# Designing a minibinder for the Calditrichota protein EYP36_06580

The starting design is a helical, 79-residue minibinder that lies against a helix and nearby loops of its target, the UPF0102 protein EYP36_06580 from Calditrichota. All structures and binding effects described here are computed, not measured.

Target sequence: MSKTAKQQLGRKGEELAAAFLTKQGHKIISRNFRHGKGELDIVSIDSQVVVVSEVKSYLAPPLGAAEFRVNKQKQKQIIQTTYAFLAEHPNLQGMDVRFDVLIVDFSTYPAQIIRHRAAFWDEEGWG

Starting design: LEERLREVRKRAVRVARQLAKNGDELHEEAASYSALVAVGNLEEIREAVEELKEIEKILKDEELRELIEEAEKFLEEAQ

Modelled complex:
């Protein structure tokens, strides 16, 4: 009974984002993958690229470019979780990986999805 | 019937934006359920409306009440 409407809306946002990616030609291969403390919202294939998409939902008009940013700690967590995902999917190892951010804007009808392709990448963390 | 649903969804977006301006938890909850009316399927709309009715008893927001009434009329006709 104390479930939040925000959680339900977030799940709906991820559903809409996945449908958007499918219409863009992506093949969805995972939703809500979890490993340790990390989560990957959507993992898909676009041509021959593994695309990891972080979904952010808003009820109010987003502020400029700041809403597209994923802080550095979260970026590292997503990247580390992606390595765990790839360890479980050997057929994907060796493919290029791209990290996108999808904004689901519920303040319009119909809801708008804004994709920021390659919003961050593992070049600093290639260790 | 499709035109009526479109009008319900447009009202739901307006109501969600209005409610979100208030910033407290109950208004944010109502805004989120109103957004679910705007984007949900029939079952999701039905569930969101039931939650909105409980919240409206507390908020007594006229625009929210109007959304609930229009959404209920749509749901009855979609049976």
């Amino acid at each position: 009974m104390s479930k939040t409407a925000k959680q339900q809306l977030g799940r709906k946002g991820e559903e809409l984002a996945a449908a958007f990616l499918t219409k863009q030609g992506h093949k969805i291969i995972s939703r809500n993958f979890r490993h340790g403390k990390g989560e990957l919202d959507i993992v898909s294939i676009d041509s021959q690229v593994v695309v990891v998409s972080e979904v952010k939902s808003y009820l109010a008009p987003p502020l400029g470019a700041a809403e597209f940013r994923v802080n550095k700690q979260k970026q590292k967590q997503i990247i580390q979780t992606t390595y765990a995902f790839l360890a479980e999917h050997p057929n994907l190892q060796g493919m290029d990986v791209r990290f996108d951010v999808l904004i689901v804007d519920f303040s319009t009808y119909p809801a708008q999805i804004i994709r920021h392709r390659a919003a961050f990448w593992d070049e600093e963390g290639w260790g | 019937l499709e035109e009526r649903l479109r009008e319900v969804r447009k009202r739901a977006v307006r109501v969600a934006r209005q409610l979100a301006k208030n910033g407290d938890e109950l208004h944010e909850e109502a805004a989120s359920y109103s957004a679910l009316v705007a984007v949900g399927n029939l079952e999701e709309i039905r569930e969101a409306v039931e939650e909105l009715k409980e919240i409206e008893k507390i908020l007594k927001d006229e625009e929210l009440r109007e959304l609930i009434e229009e959404a209920e009329k749509f749901l009855e006709e979609a049976q």

The binder's first helix meets a target loop: R6, R9 and K10 rest on target Y109, V13 covers target S107, T108 and Y109, and R17 hydrogen-bonds to the backbone of target S107.

Its second helix follows the target's N-terminal helix. Binder S32 and Y33 touch target A5, A35 touches target L9, L36 spans target Q8, L9 and K12, and V39 reaches target K12 and F106. Binder E28 and, on the third helix, E44 form salt bridges with target K6 and K12, respectively.

Every substitution is in the binder. Each candidate is made from, and compared with, the best design so far, called the parent sequence.

## 1. R17Q+Y33I

Does R17Q+Y33I compromise recognition of the target?

Prediction: Yes, recognition is compromised. Binder Q17 still touches target S107 but lacks arginine's backbone hydrogen bond, and the smaller I33 only grazes target A5. Binder L36 picks up that alanine, but R6 and K10 leave target Y109 and E28 loses its salt bridge. Either substitution could be responsible.

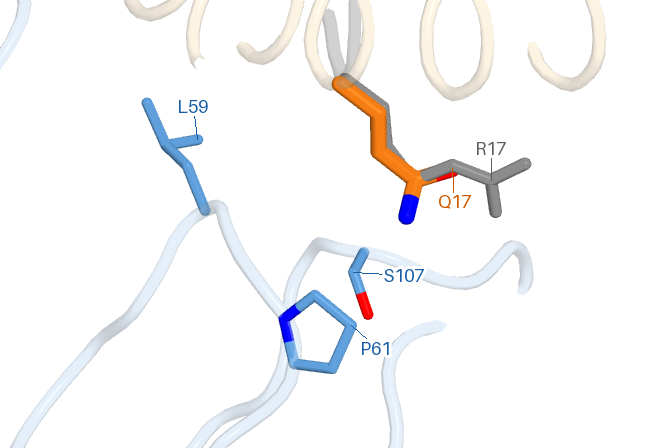
R17Q near target L59, P61 and S107, with the old side chain gray, the new one orange and target residues blue. These views use one predicted model apiece and draw its polar contacts as dashes; some don't hold up in repeat predictions, and the text doesn't count them.

## 2. R9L

Consider R9L. Does it raise, lower, or preserve binding to the target?

Prediction: It lowers binding sharply. Binder R9 lies against target Y109, whereas the leucine candidate has no reliable bound pose. A long, flexible side chain may fit against this ring better than a shorter, branched one.

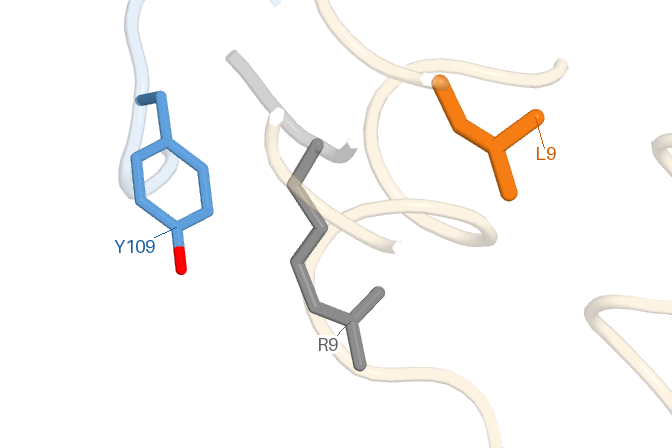
R9L beside target Y109, with the candidate overlaid on the parent's pose.

## 3. R17Y+N41Q

Should R17Y+N41Q go into the affinity-maturation round?

Prediction: No; it seems to undermine binding. Binder Y17 settles against target P61, giving up arginine's packing and hydrogen bond at target S107. Loop position 41 hardly reaches target K12 as either amide. That points toward position 17, though neither change is tested alone.

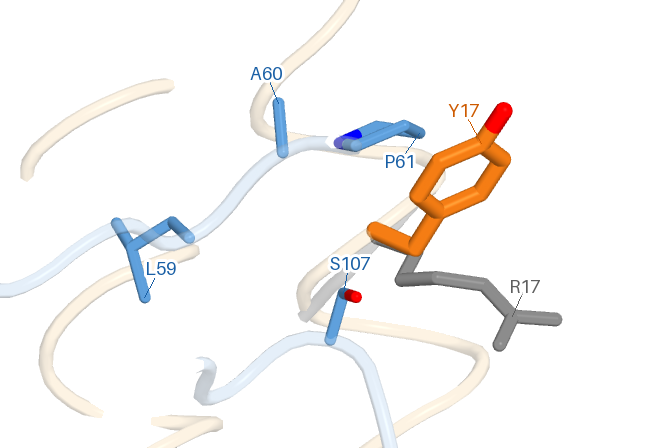
R17Y with target L59, A60, P61 and S107.

## 4. K10H+N41L

If we make K10H+N41L, do we lose affinity?

Prediction: Yes, affinity falls steeply. In the parent, binder K10 rests on target Y109 and N41 brushes target K12. The candidate cannot be placed with confidence, so contacts do not reveal whether the shorter histidine or the hydrophobic loop residue is at fault.

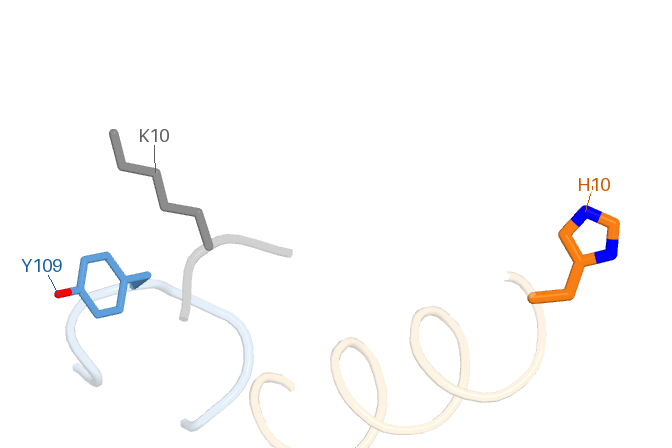
K10H beside target Y109, with the candidate superimposed on the parent's pose.

## 5. V13F+A31M

Does V13F+A31M impair recognition of the target?

Prediction: Yes, severely, and no dependable pose emerges. Binder V13 nestles against target S107 through Y109, while A31, on the second helix, skims target L59. Both replacements are much larger, so crowding at either site is plausible.

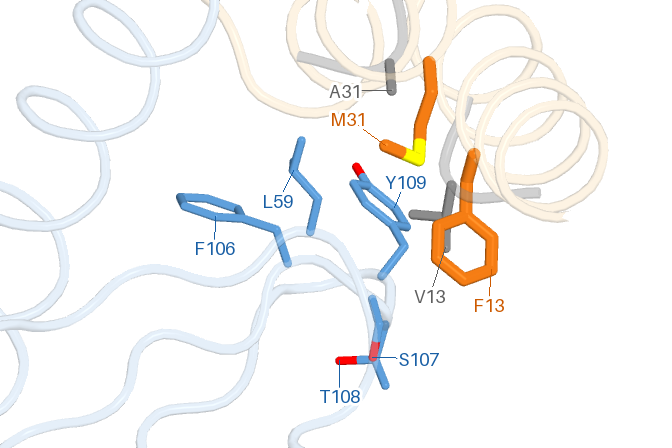
V13F+A31M with target L59, F106, S107, T108 and Y109.

## 6. K10L+E44P

Consider K10L+E44P. Does it raise, lower, or preserve binding?

Prediction: It lowers binding. Binder L10 keeps the contact with target Y109, although R6 loses it. P44 makes no lasting target contact, so the salt bridge to target K12 disappears. Proline may also disturb the third helix.

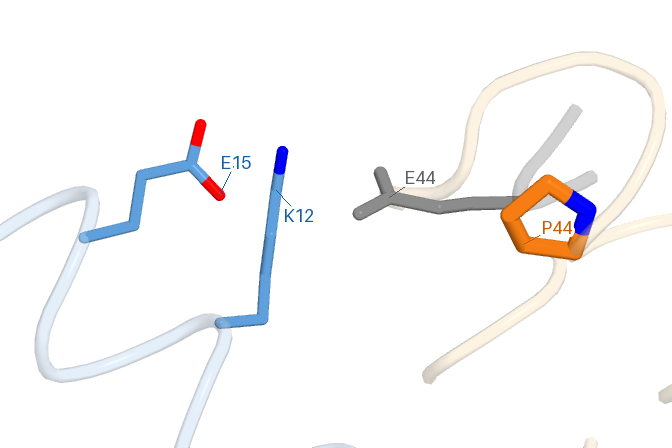
E44P near target K12 and E15.

## 7. V13M+L36E

Should V13M+L36E go forward into affinity maturation?

Prediction: No; it seems to undermine binding badly, leaving the pose uncertain. Methionine may overfill binder V13's place on the target loop. Glutamate puts a charge where binder L36 lies across target L9 and the side chains of Q8 and K12, which could cost nonpolar packing despite the nearby lysine.

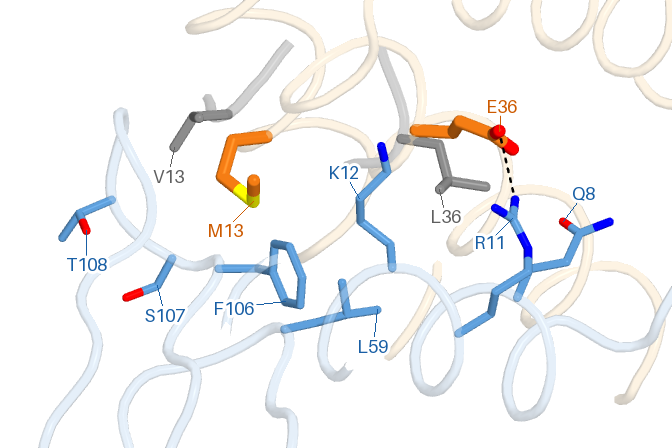
V13M+L36E with target Q8, R11, K12, L59, F106, S107 and T108.

## 8. L36W

If we make L36W, do we lose affinity?

Prediction: Yes, much of it, and no convincing complex forms. Tryptophan is hydrophobic like leucine, so this single substitution suggests that shape matters too. Its broad, rigid rings probably cannot take leucine's place against target Q8, L9 and K12.

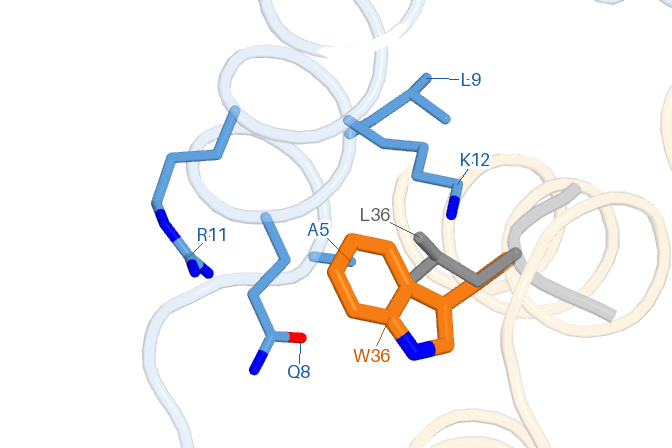
L36W with target A5, Q8, L9, R11 and K12.

## 9. A35M+G40E

Does A35M+G40E compromise recognition of the target?

Prediction: Yes, heavily, even though contacts are added. Binder M35 extends beyond target L9 to L59 and F106, and E40 leans on target K12, which glycine scarcely reached. Binder L36 gains target A5, and V39 makes a backbone hydrogen bond with target K12.

However, binder E44 loses its bridge to that lysine, along with its unfavorable closeness to target E15. These contacts do not explain so large a drop; strain from replacing a flexible loop glycine is one possibility.

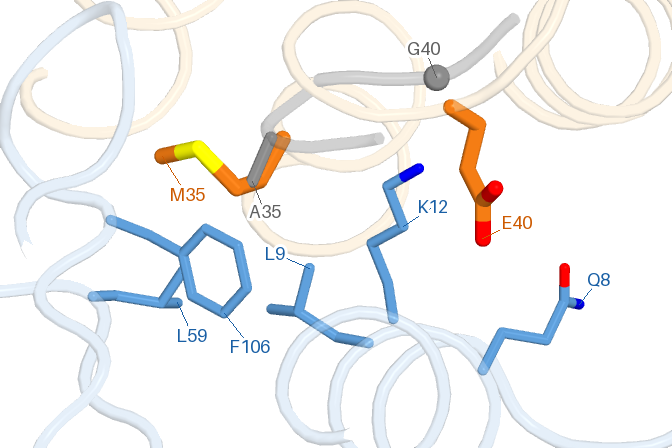
A35M+G40E with target Q8, L9, K12, L59 and F106.

## 10. K10F+V13M

Consider K10F+V13M. Does it raise, lower, or preserve binding?

Prediction: It lowers binding greatly, with no trustworthy pose. Both substitutions add bulk where the binder's first helix meets target Y109. Every enlargement of V13 tried has fared this way, hinting at limited room, but each comes with a second substitution.

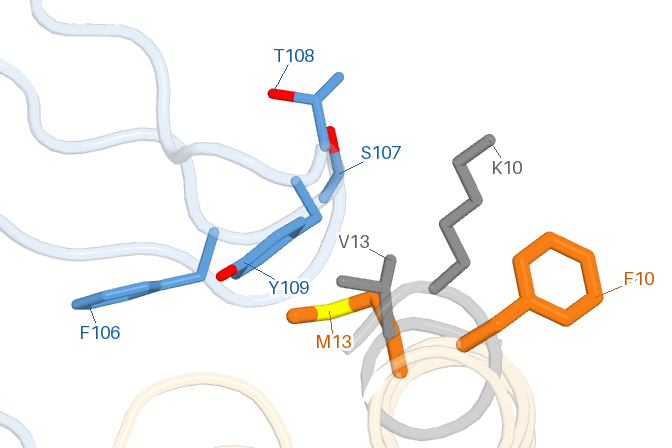
K10F+V13M with target F106, S107, T108 and Y109.

## 11. E44L

Should E44L go into the affinity-maturation round?

Prediction: No; it seems to weaken binding. Binder E44 pairs with target K12 while sitting near the like-charged target E15. Leucine removes both interactions and only brushes target Q8, and a new backbone hydrogen bond between binder V39 and target K12 does not compensate. The salt bridge appears to be worth more than the repulsion costs.

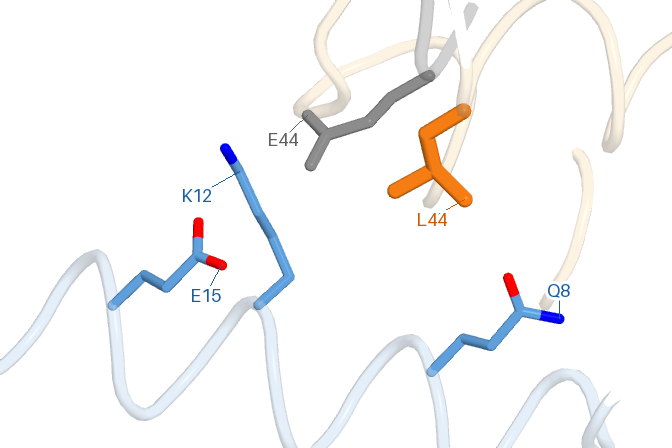
E44L near target Q8, K12 and E15.

## 12. K10E+S32T

If we make K10E+S32T, do we lose affinity?

Prediction: No, affinity is about the same. Binder E10 still rests on target Y109, suggesting that this contact needs no positive charge. Threonine's extra methyl lets binder position 32 reach target L9 as well as A5. Meanwhile, binder A35 loses target L9 and R6 loses target Y109. The starting design remains the parent.

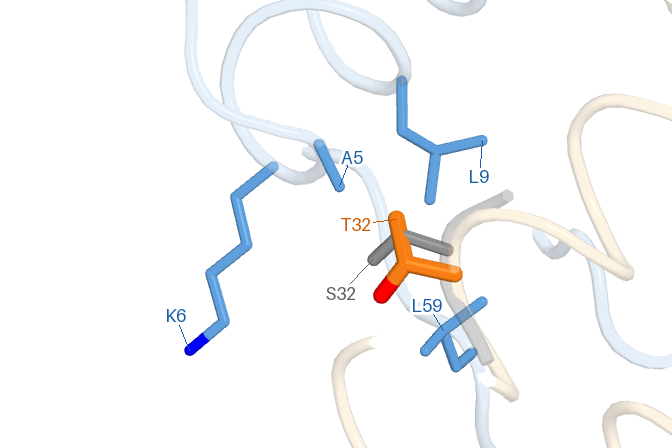
S32T with target A5, K6, L9 and L59.

## 13. R9V+E28Y

Does R9V+E28Y impair recognition of the target?

Prediction: Yes, recognition suffers. Binder V9 keeps touching target Y109, but R6 and K10 no longer do. Binder Y28 trades the salt bridge with target K6 for packing against target L59. Either the thinner cover on the tyrosine or the missing charge pair could explain the decline.

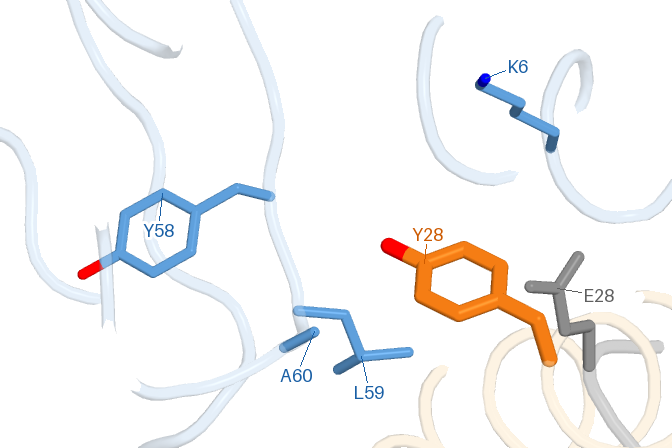
E28Y with target K6, Y58, L59 and A60.

## 14. S32I

Consider S32I. Does it raise, lower, or preserve binding?

Prediction: It raises binding. Where binder S32 touches only target A5, isoleucine reaches target A5, K6, L9 and L59. It appears to fill a largely nonpolar hollow that serine leaves open and threonine only partly occupies. The gain comes even though binder R6 and K10 slip off target Y109 and A35 leaves target L9. This candidate becomes the parent sequence.

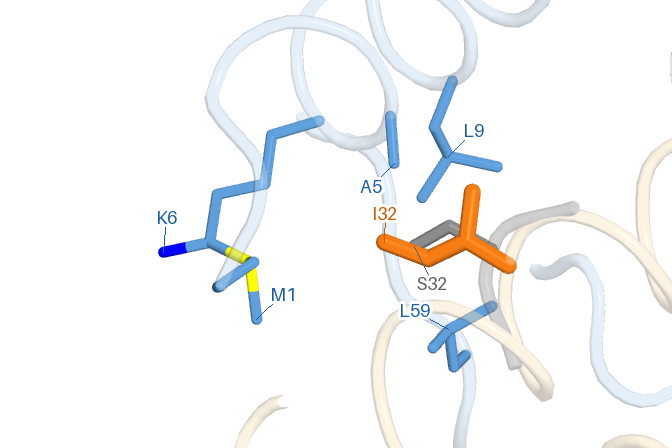
S32I with target M1, A5, K6, L9 and L59.

## 15. R17K+A31S

Should R17K+A31S go forward into affinity maturation?

Prediction: No; it seems to weaken binding greatly. In the new parent, binder R17 touches target S107 without a hydrogen bond. Lysine restores that backbone bond, binder L36 regains target Q8, and S31 is as marginal at target L59 as alanine was. The contacts leave the loss unexplained, though serine favors helices less than alanine does.

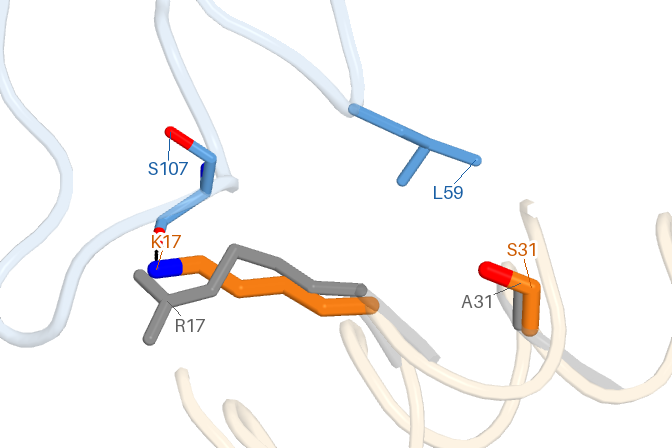
R17K+A31S with target L59 and S107.

## 16. R9L+E29L

If we make R9L+E29L, do we lose affinity?

Prediction: Yes, affinity drops sharply and the pose becomes unreliable. In this parent, binder R9 both packs against and hydrogen-bonds to target Y109, while E29 touches target S2 and bonds to its backbone. Leucine side chains can make neither bond. R9L is already damaging alone in the starting design, so the effect of E29L is unclear.

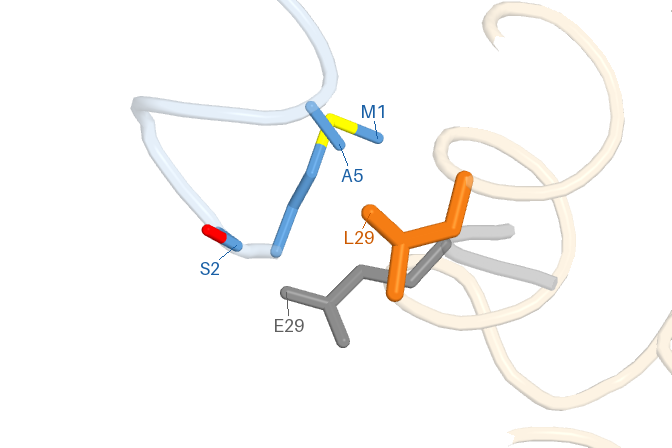
E29L near target M1, S2 and A5, with the candidate overlaid on the parent's pose.

## 17. R9M+K10E

Does R9M+K10E compromise recognition of the target?

Prediction: No, recognition improves. Binder M9 gives up the hydrogen bond to target Y109 but stays against the ring, perhaps because it is unbranched and flexible like arginine. Binder E10 touches that tyrosine where K10 had no stable contact, and R6 returns to it. Farther away, binder V39 gains target L16, while E44 stops packing against target K12 but keeps the salt bridge. The benefit cannot be divided between the two substitutions, and both are kept.

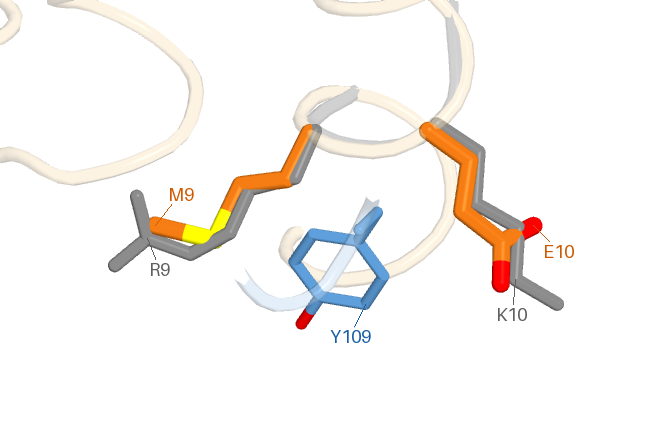
R9M+K10E beside target Y109.

## What this target wants from a binder

The best design is R9M+K10E+S32I. It has a confidently modelled interface and is predicted to bind far better than the starting design.

Final design: LEERLREVMERAVRVARQLAKNGDELHEEAAIYSALVAVGNLEEIREAVEELKEIEKILKDEELRELIEEAEKFLEEAQ

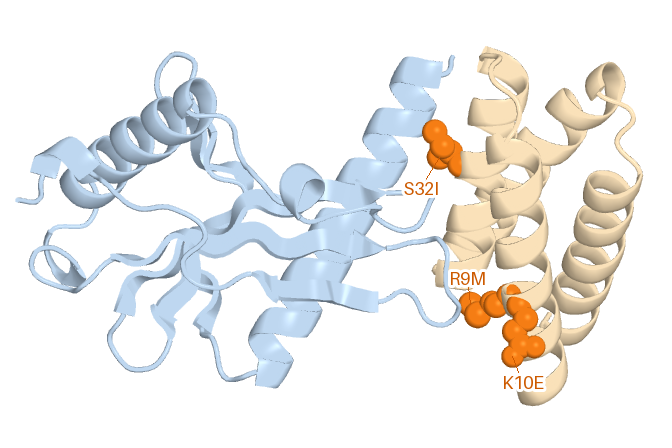
The final complex, with the target pale blue, the binder pale orange and side chains that differ from the start shown as orange spheres.

Along the target's N-terminal helix, the predictions favor well-fitted aliphatic side chains. Isoleucine at binder position 32 has the clearest support, packing against target A5, K6, L9 and L59. Binder L36 continues this surface over target L9 and K12, and V39, never varied, reaches target K12, L16 and F106.

Around target Y109, they favor long, flexible side chains, with binder R6, M9 and E10 on the ring and a compact V13 alongside. Binder R17 is best retained at target S107, although its replacements are all tested in pairs.

Polar contacts flank this packing: binder E44 pairs with target K12, E28 pairs with target K6, and E25 hydrogen-bonds to the backbone of target S2. Of these, only E44's value is tested alone.

The predictions argue against leucine at binder position 9, tryptophan at 36 and removing the acid at 44. Less certainly, they discourage extra bulk at 13, rings at 10, a charge at 36 and the A35M+G40E pair. Added contacts or hydrogen bonds alone do not guarantee better predicted binding.